The binder, a nanobody, covers a patch of β-strands and adjoining loops on a DUF192 domain-containing protein from the Parcubacteria group. The patch is rich in aromatic side chains, carries several acidic ones, and is bordered by a helix. All structures and changes in binding described here are computed from modelled interfaces, and none is measured.

Target sequence: MPIPSLIGQDQEREIRSIDISGRIVQVEIADTPAEREKGLSGREGLAPGEGMLFVFPEDGVYSFWMKDMRFAIDILWISREGVIVDVRENVSPESYPAAFTPRGEARYAVELPAGYAEEYSVRPGDAVRL

Starting nanobody: DVQLVESGGGLVQPGGSLRLSCAASGRTFRLYSMGWFRQAPGKAREFVVAIPANSSSDDAVSLEGRFTISRDNAKNTVYLQINSLRPEDTAVYYCASVLHPKVVDLRNLKEYDYWGQGTLVTVSS

Predicted starting complex, target first:
């Protein structure tokens, strides 16, 4: 089953290039309550170099769940200053209802294809340019 | 519908410890994140500690290390252990729960849908 590209989907959705640890990633933006609740739920996968950026209205300790997810992801939590505060790798749909809670406050989060952080050595303390 | 009943409050000496319990009724307890909040007289309700759904104490979020939380999914119960009690800990302690969405900040009292009646903890001065 082919993995659909974010670029080829709903043209009214906001797509942005962000820089994660010096590497460009194309992200769909989730910045309303409805968009954040939907996330990537129901999707078949992510193309390489694509992800979803969650934008929160305030700094917080945002726990994530794999609710209605069909594929594994990596999760990055990012501070208001654009610094990665925590990373969870290879988060499986089978983990539901387990929670994934970051070590500190974040203003943003990014969901990426599983294995991204290991492949590109993405670690807490690395910079993200939004 | 979920009902929450706190117990274990009472009068305690400074420096002591106390264990509060919150028994939950209703549907699948393991799918709920649980939190403890407290309200001292004349003050706003404030966050104490929370434990995500189907998680261990290692994933808990706490105001400070004197407060720890654990859950027993078999008994539909969450516990708050308060150590090194101080007069400032005098408050009504509330248990709260939420059937977790995709993403939530468990420290935010506005995220919680169900609340207990509270149990009073008084630390003698």
């Amino acid at each position: 089953m082919p993995i659909p590209s974010l670029i080829g989907q709903d043209q009214e959705r906001e797509i942005r290039s962000i820089d994660i640890s010096g590497r460009i990633v194309q992200v769909e933006i989730a910045d309303t309550p409805a968009e954040r609740e939907k996330g990537l739920s129901g999707r078949e996968g992510l193309a390489p170099g694509e992800g979803m950026l969650f934008v929160f209205p305030e700094d917080g300790v945002y726990s994530f769940w794999m609710k209605d997810m069909r594929f594994a992801i990596d999760i990055l939590w990012i501070s208001r200053e654009g610094v990665i505060v925590d990373v969870r790798e290879n988060v499986s749909p089978e983990s539901y209802p387990a929670a994934f809670t970051p070590r500190g406050e974040a203003r943003y989060a990014v969901e990426l294809p599983a294995g991204y952080a290991e492949e590109y050595s993405v670690r807490p303390g690395d910079a993200v340019r939004l | 519908d979920v009902q929450l009943v706190e117990s274990g409050g009472g009068l305690v000496q400074p420096g002591g410890s106390l264990r509060l319990s919150c028994a939950a009724s209703g549907r699948t307890f393991r799918l709920y994140s649980m939190g403890w909040f407290r309200q001292a007289p004349g003050k706003a309700r404030e966050f104490v500690v929370a434990i995500p759904a189907n998680s261990s104490s290692d994933d808990a979020v706490s105001l400070e290390g004197r407060f720890t939380i654990s859950r027993d999914n078999a008994k539909n119960t969450v516990y708050l252990q308060i150590n090194s009690l101080r007069p400032e800990d005098t408050a009504v302690y509330y248990c709260a729960s939420v059937l977790h969405p995709k993403v939530v900040d468990l420290r935010n009292l506005k995220e919680y849908d169900y609340w207990g009646q509270g149990t009073l903890v008084t630390v003698s001065s």

Residues are numbered sequentially along each chain, without an antibody numbering scheme, and every substitution is in the binder. Each candidate is built from and compared with the baseline, the best design up to that point.

The first candidate changes Pro101 to Phe in CDR3, where the proline only grazes target Glu37, Trp65 and Lys67. The substitution is predicted to destabilize the complex severely. No reliable binding pose emerges, possibly because a large ring has too little room here.

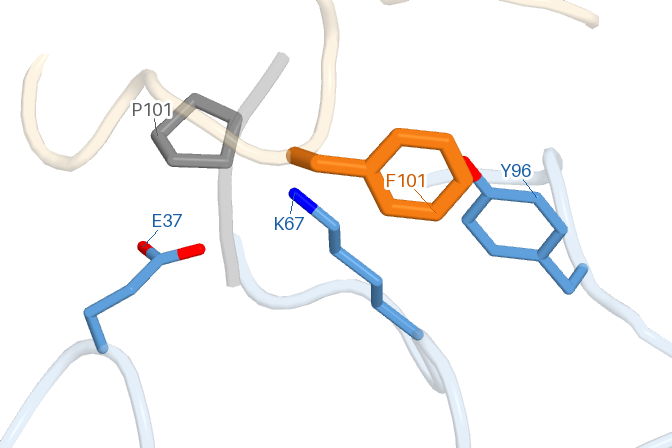
Pro101 to Phe is overlaid on the earlier pose, with the old side chain gray, the new one orange, and target Glu37, Lys67 and Tyr96 blue. In every panel, a dashed line is a polar contact in that particular model; the text goes by what most predictions agree on, which may be fewer bonds.

Lys102 to Leu replaces a CDR3 residue that forms a salt bridge with target Glu111 and backbone hydrogen bonds with target Glu37 and Trp65. It is predicted to weaken binding greatly. The binder cannot be placed with confidence, and a likely cause is that leucine offers the target glutamate no polar partner.

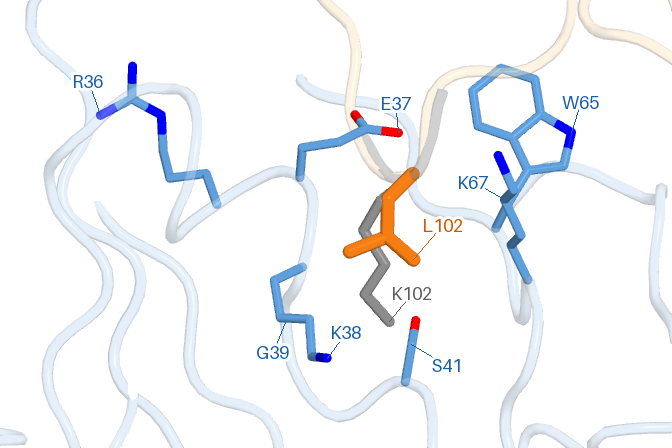
Lys102 to Leu is shown with target residues including Arg36, Glu37, Trp65 and Lys67.

The next candidate combines His100 to Met and Asp105 to Trp in CDR3. The histidine lightly contacts target Trp65, Lys67 and Tyr96, while the aspartate lies against target Gly60, Val61 and Tyr62 and hydrogen-bonds to the backbone of that valine. The pair is predicted to be highly damaging. It yields no dependable pose, and the two effects cannot be separated.

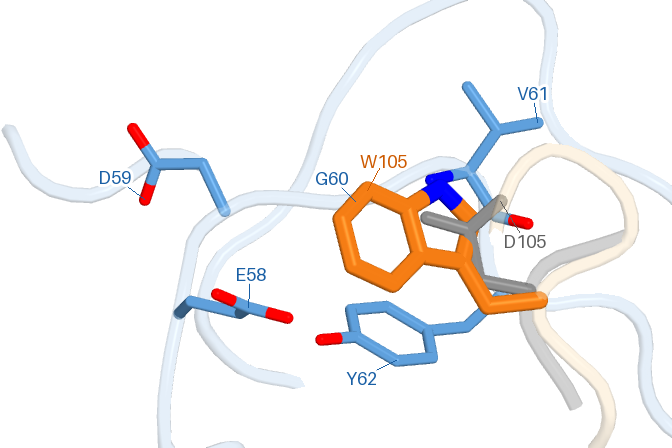
Asp105 to Trp is overlaid on the earlier pose beside target Glu58 through Tyr62.

Leu31 to Glu in CDR1 is paired with Pro101 to Gly. The leucine rests on target Pro97, and the proline has only its marginal contacts. Together they are predicted to strengthen binding greatly, and both enter the baseline. Glu31 lies against target Trp65 and hydrogen-bonds to target Tyr96, while the Gly101 backbone bonds to the same tryptophan. Binder His100 gains hydrogen bonds to target Ser63, although some packing is lost elsewhere. Glycine may let CDR3 settle more closely onto the target, but neither substitution can be credited alone.

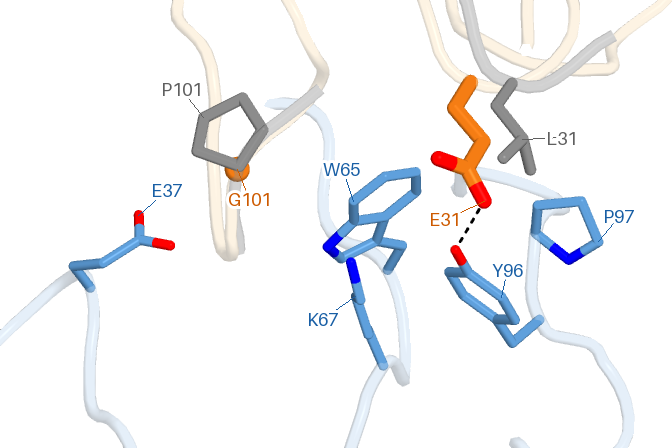
Leu31 to Glu and Pro101 to Gly are shown with target Glu37, Trp65, Lys67, Tyr96 and Pro97.

Asp105 to Ser shortens a side chain that now sits near the like charge of target Glu58, touches target Gly60 and Tyr62, and bonds to the target Val61 backbone. The change is predicted to diminish binding sharply. Serine keeps only the tyrosine contact, suggesting that the lost bond and packing outweigh any relief of repulsion.

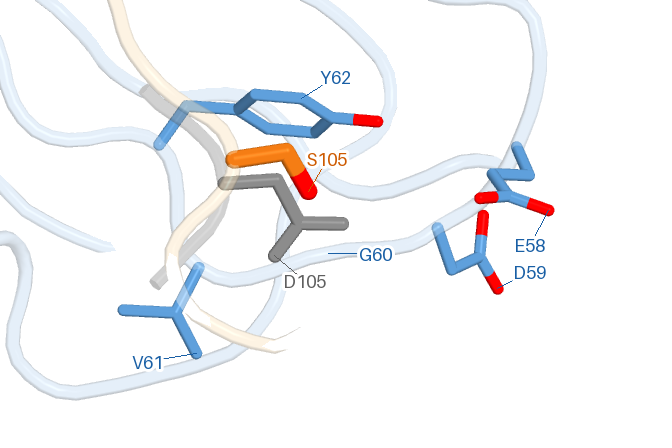
Asp105 to Ser is shown beside target Glu58 through Tyr62.

Another candidate joins Asp105 to Ser with Asn54 to Tyr, which replaces a CDR2 residue resting on target Pro97. The combination is predicted to be strongly deleterious. No credible pose is found, and because the serine is already costly alone, the tyrosine's effect remains unknown.

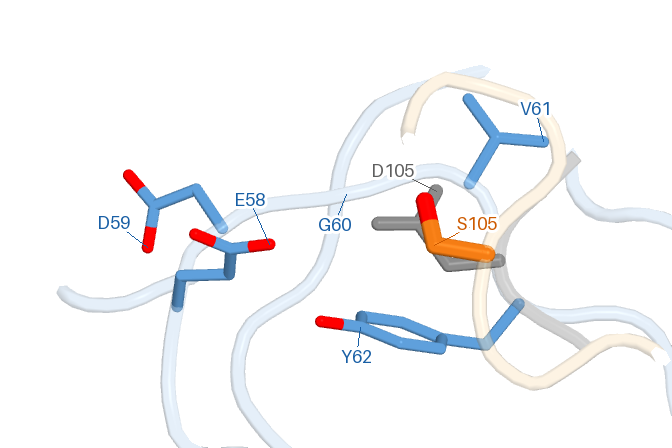
Asp105 to Ser, one of the paired substitutions, appears with target Glu58 through Tyr62.

In CDR2, Asp59 to Ser replaces the salt-bridge partner of target Arg88. This is predicted to destabilize the complex substantially. Serine merely brushes target Thr101, binder Glu31 loses its packing on target Trp65, and binder His100 loses its bonds to target Ser63. The salt bridge may therefore help hold the wider interface in register.

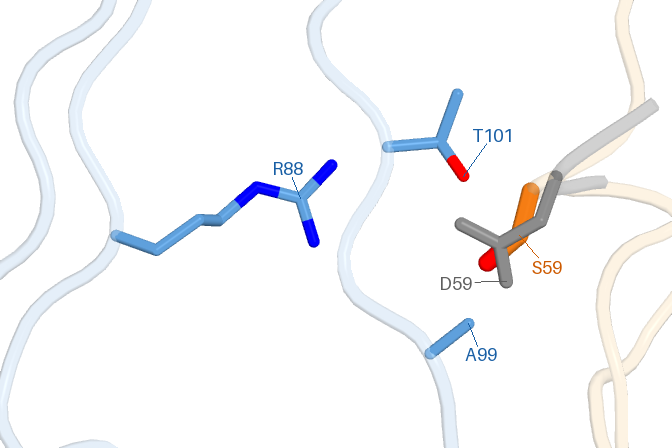
Asp59 to Ser is shown with target Arg88, Ala99 and Thr101.

Val104 to Pro alters a CDR3 residue whose backbone hydrogen-bonds to that of target Ser63. It is predicted to be very damaging, and the binder's placement becomes uncertain. Proline lacks an amide hydrogen and restricts the backbone, so it probably disrupts this strand-like pairing.

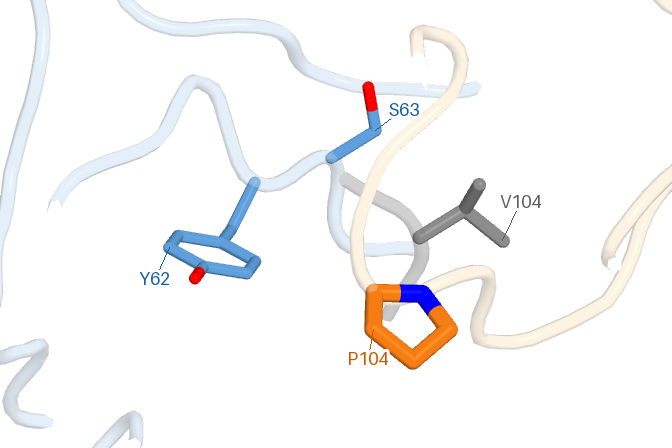
Val104 to Pro is shown with target Tyr62 and Ser63.

Lys102 to His replaces the lysine that bridges to target Glu111 and now lies against target Arg36, Glu37, Phe54 and Phe64. The substitution is predicted to weaken binding. Histidine occupies much the same site, retains backbone pairing with target Trp65 and hydrogen-bonds to target Glu111, but the salt bridge disappears. Taken with the leucine result, this suggests that a polar side chain only partly replaces a positive charge.

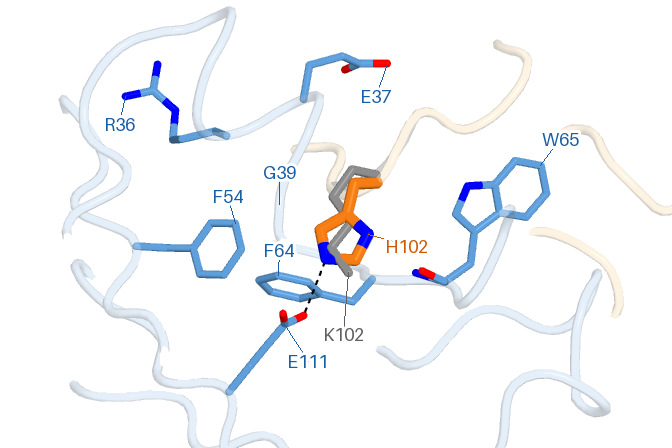
Lys102 to His is shown among target residues including Glu37, Phe54, Phe64, Trp65 and Glu111.

Ala53 to Tyr enlarges a CDR2 side chain that sits against target Trp65. It is predicted to diminish binding greatly. No trustworthy pose results, plausibly because a space suited to a methyl group cannot accept a phenol ring.

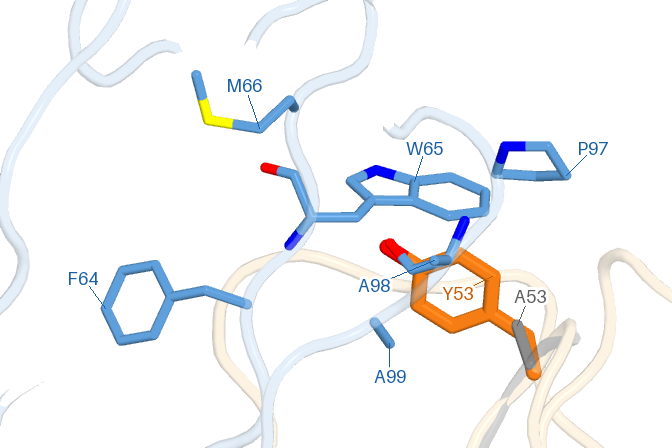
Ala53 to Tyr is overlaid on the earlier pose near target Phe64 through Met66 and Pro97 through Ala99.

Glu31 to Pro exchanges the residue that contacts target Trp65 and hydrogen-bonds to target Tyr96. This candidate is predicted to be strongly deleterious. Proline touches target Pro97 instead, as the original leucine did, and binder Leu99 gains a contact with the tryptophan. The glutamate's interactions appear valuable, although proline may also distort CDR1.

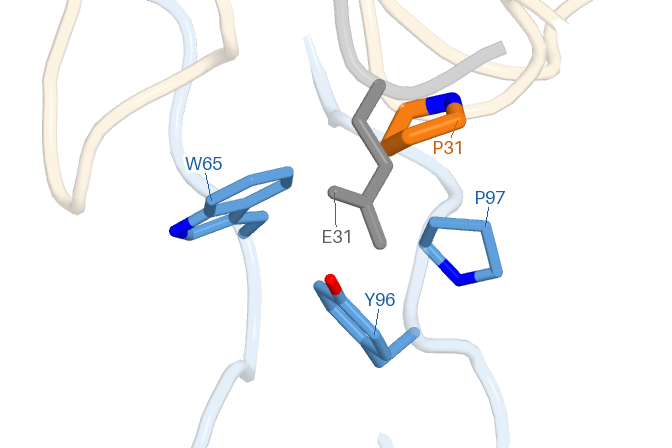
Glu31 to Pro is shown with target Trp65, Tyr96 and Pro97.

Asp105 to Asn puts an amide in place of the carboxylate that bonds to the target Val61 backbone near target Glu58. The substitution is predicted to be beneficial and joins the baseline. Asparagine keeps the hydrogen bond and the packing on target Gly60 and Tyr62, though binder Arg107 loses some contact with target Glu105. Unlike serine, it seems to remove the repulsion while preserving the fit.

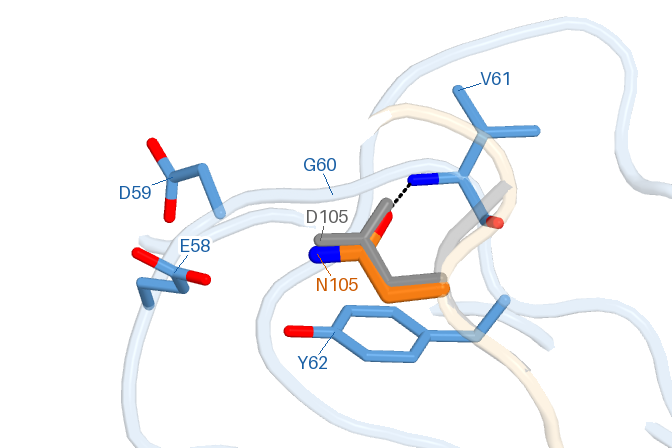
Asp105 to Asn is shown beside target Glu58 through Tyr62.

Asp59 to Glu lengthens the binder side chain paired with target Arg88. It is predicted to stabilize the complex and is carried forward. The salt bridge persists, and hydrogen bonds to target Thr101 are added. The extra methylene probably lets the residue engage both partners at once.

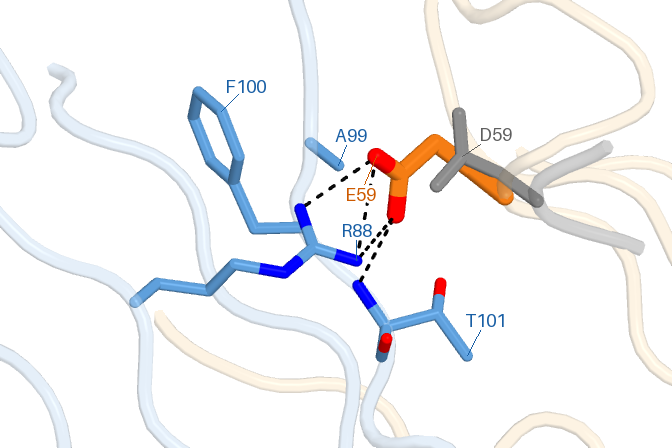
Asp59 to Glu is shown with target Arg88, Ala99, Phe100 and Thr101.

Val104 to Ala trims the residue whose backbone pairs with target Ser63. The change is predicted to diminish binding. That pairing survives, but binder Ala53 loses a backbone bond with target Ala99, and binder Leu106 loses contact with target Thr101. Valine, which favors extended backbones, may support these contacts indirectly by shaping CDR3.

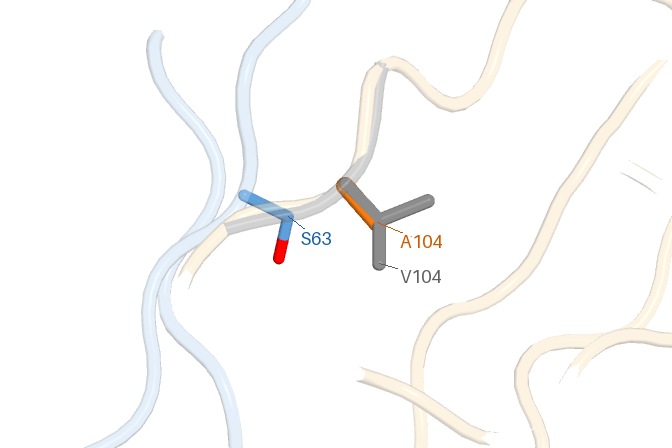
Val104 to Ala is shown with target Ser63.

Asn54 to Lys is tested with His100 to Met. The asparagine rests on target Pro97, while the histidine hydrogen-bonds to target Ser63 and nestles against target Phe64, Trp65 and Ala99. The pair is predicted to weaken binding severely, leaving no well-defined pose. Methionine cannot reproduce the histidine's side-chain hydrogen bonding, a plausible cause, but the lysine may also contribute.

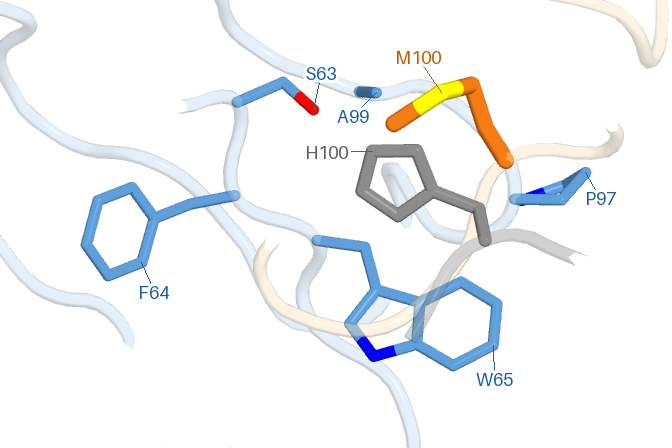
His100 to Met is shown with target Ser63, Phe64, Trp65, Pro97 and Ala99.

Ser55 to Thr in CDR2 accompanies Arg107 to Glu in CDR3. The serine bonds to the target Ala99 backbone, and the arginine touches target Val61 and forms a salt bridge with target Glu105. This combination is predicted to be highly damaging, and no reliable arrangement is obtained. Charge reversal probably turns attraction into repulsion, although its effect is not isolated.

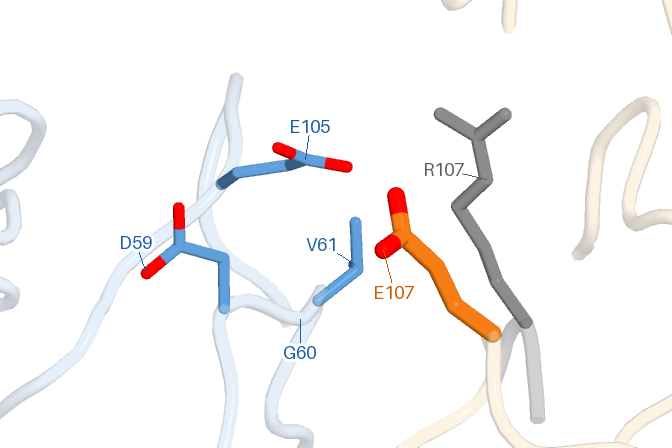
Arg107 to Glu is shown with target Asp59, Gly60, Val61 and Glu105.

Pro52 to Ser replaces a CDR2 residue that lies against target Ala99 in this baseline. It is predicted to be neutral and is not retained. Serine hydrogen-bonds to target Thr101, and binder Asn105 gains a bond to target Glu58, while binder Ser55 loses its bond to target Ala99. The gains and losses appear to cancel.

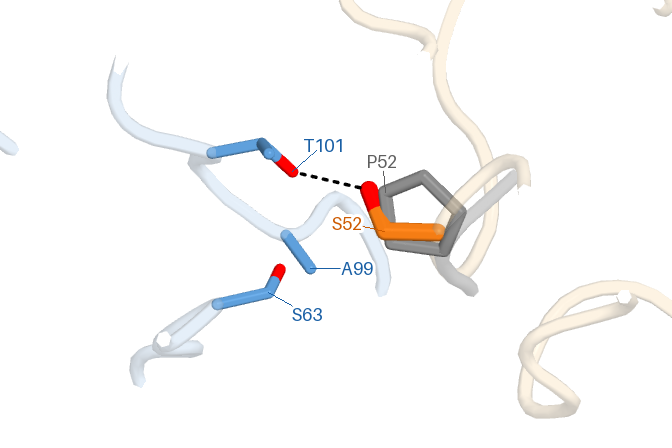
Pro52 to Ser is shown with target Ser63, Ala99 and Thr101.

Asn105 to Val exchanges the amide that contacts target Gly60 and Tyr62 and bonds to the target Val61 backbone. The substitution is predicted to destabilize the complex greatly. The pose is left unresolved, but valine, like serine, probably fails to supply that hydrogen bond.

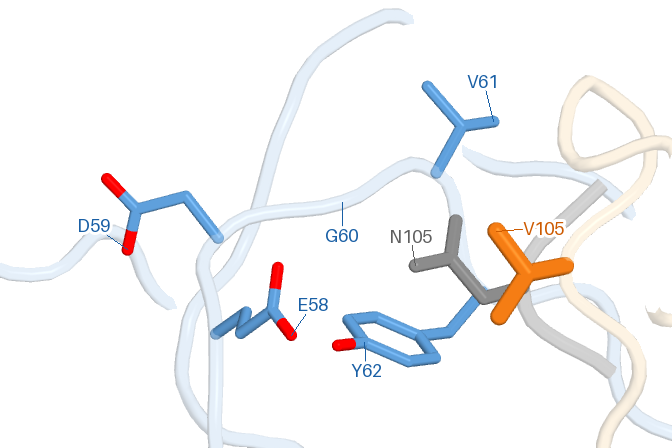
Asn105 to Val is shown beside target Glu58 through Tyr62.

The best design overall carries Leu31 to Glu, Asp59 to Glu, Pro101 to Gly and Asp105 to Asn. Its interface is modelled with confidence, and the substitutions together are predicted to boost binding greatly over the starting nanobody.

Final sequence: DVQLVESGGGLVQPGGSLRLSCAASGRTFREYSMGWFRQAPGKAREFVVAIPANSSSDEAVSLEGRFTISRDNAKNTVYLQINSLRPEDTAVYYCASVLHGKVVNLRNLKEYDYWGQGTLVTVSS

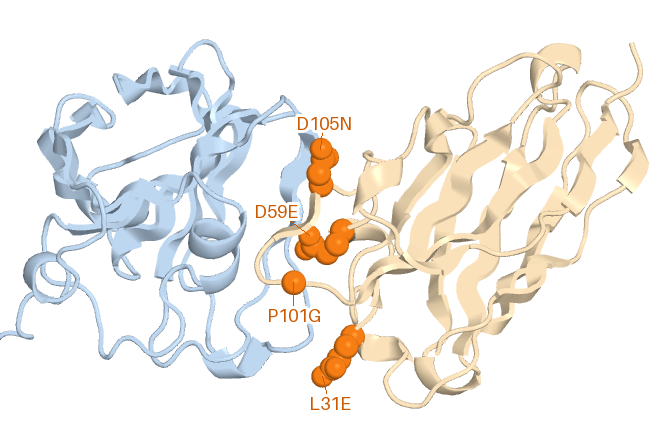
The whole final complex is shown with the target pale blue, the binder pale orange, and the side chains that differ from the start as orange spheres.

The predictions favor a binder whose CDR3 pairs its backbone with target Val61, Ser63 and Trp65, through binder positions 106, 104 and 102 respectively. Within that loop, they favor lysine at 102 to reach target Glu111, valine at 104, and asparagine at 105 to bond to the target backbone without bringing negative charge near target Glu58. In the modelled complex, binder Val103 also meets target Phe56, Tyr62 and Phe64, binder His100 bonds to target Ser63, and binder Arg107 pairs with target Glu105, though none of these is tested alone.

Around this core, the predictions favor glutamate at binder position 59 to span target Arg88 and Thr101, and glutamate at 31 together with glycine at 101 beside target Trp65. Binder position 52 accepts either proline or serine. The changes they disfavor in the binder are large aromatic rings at 53 or 101, proline at 31 or 104, loss of charge at 59 or 102, and side chains at 105 too short or too nonpolar to keep the hydrogen bond.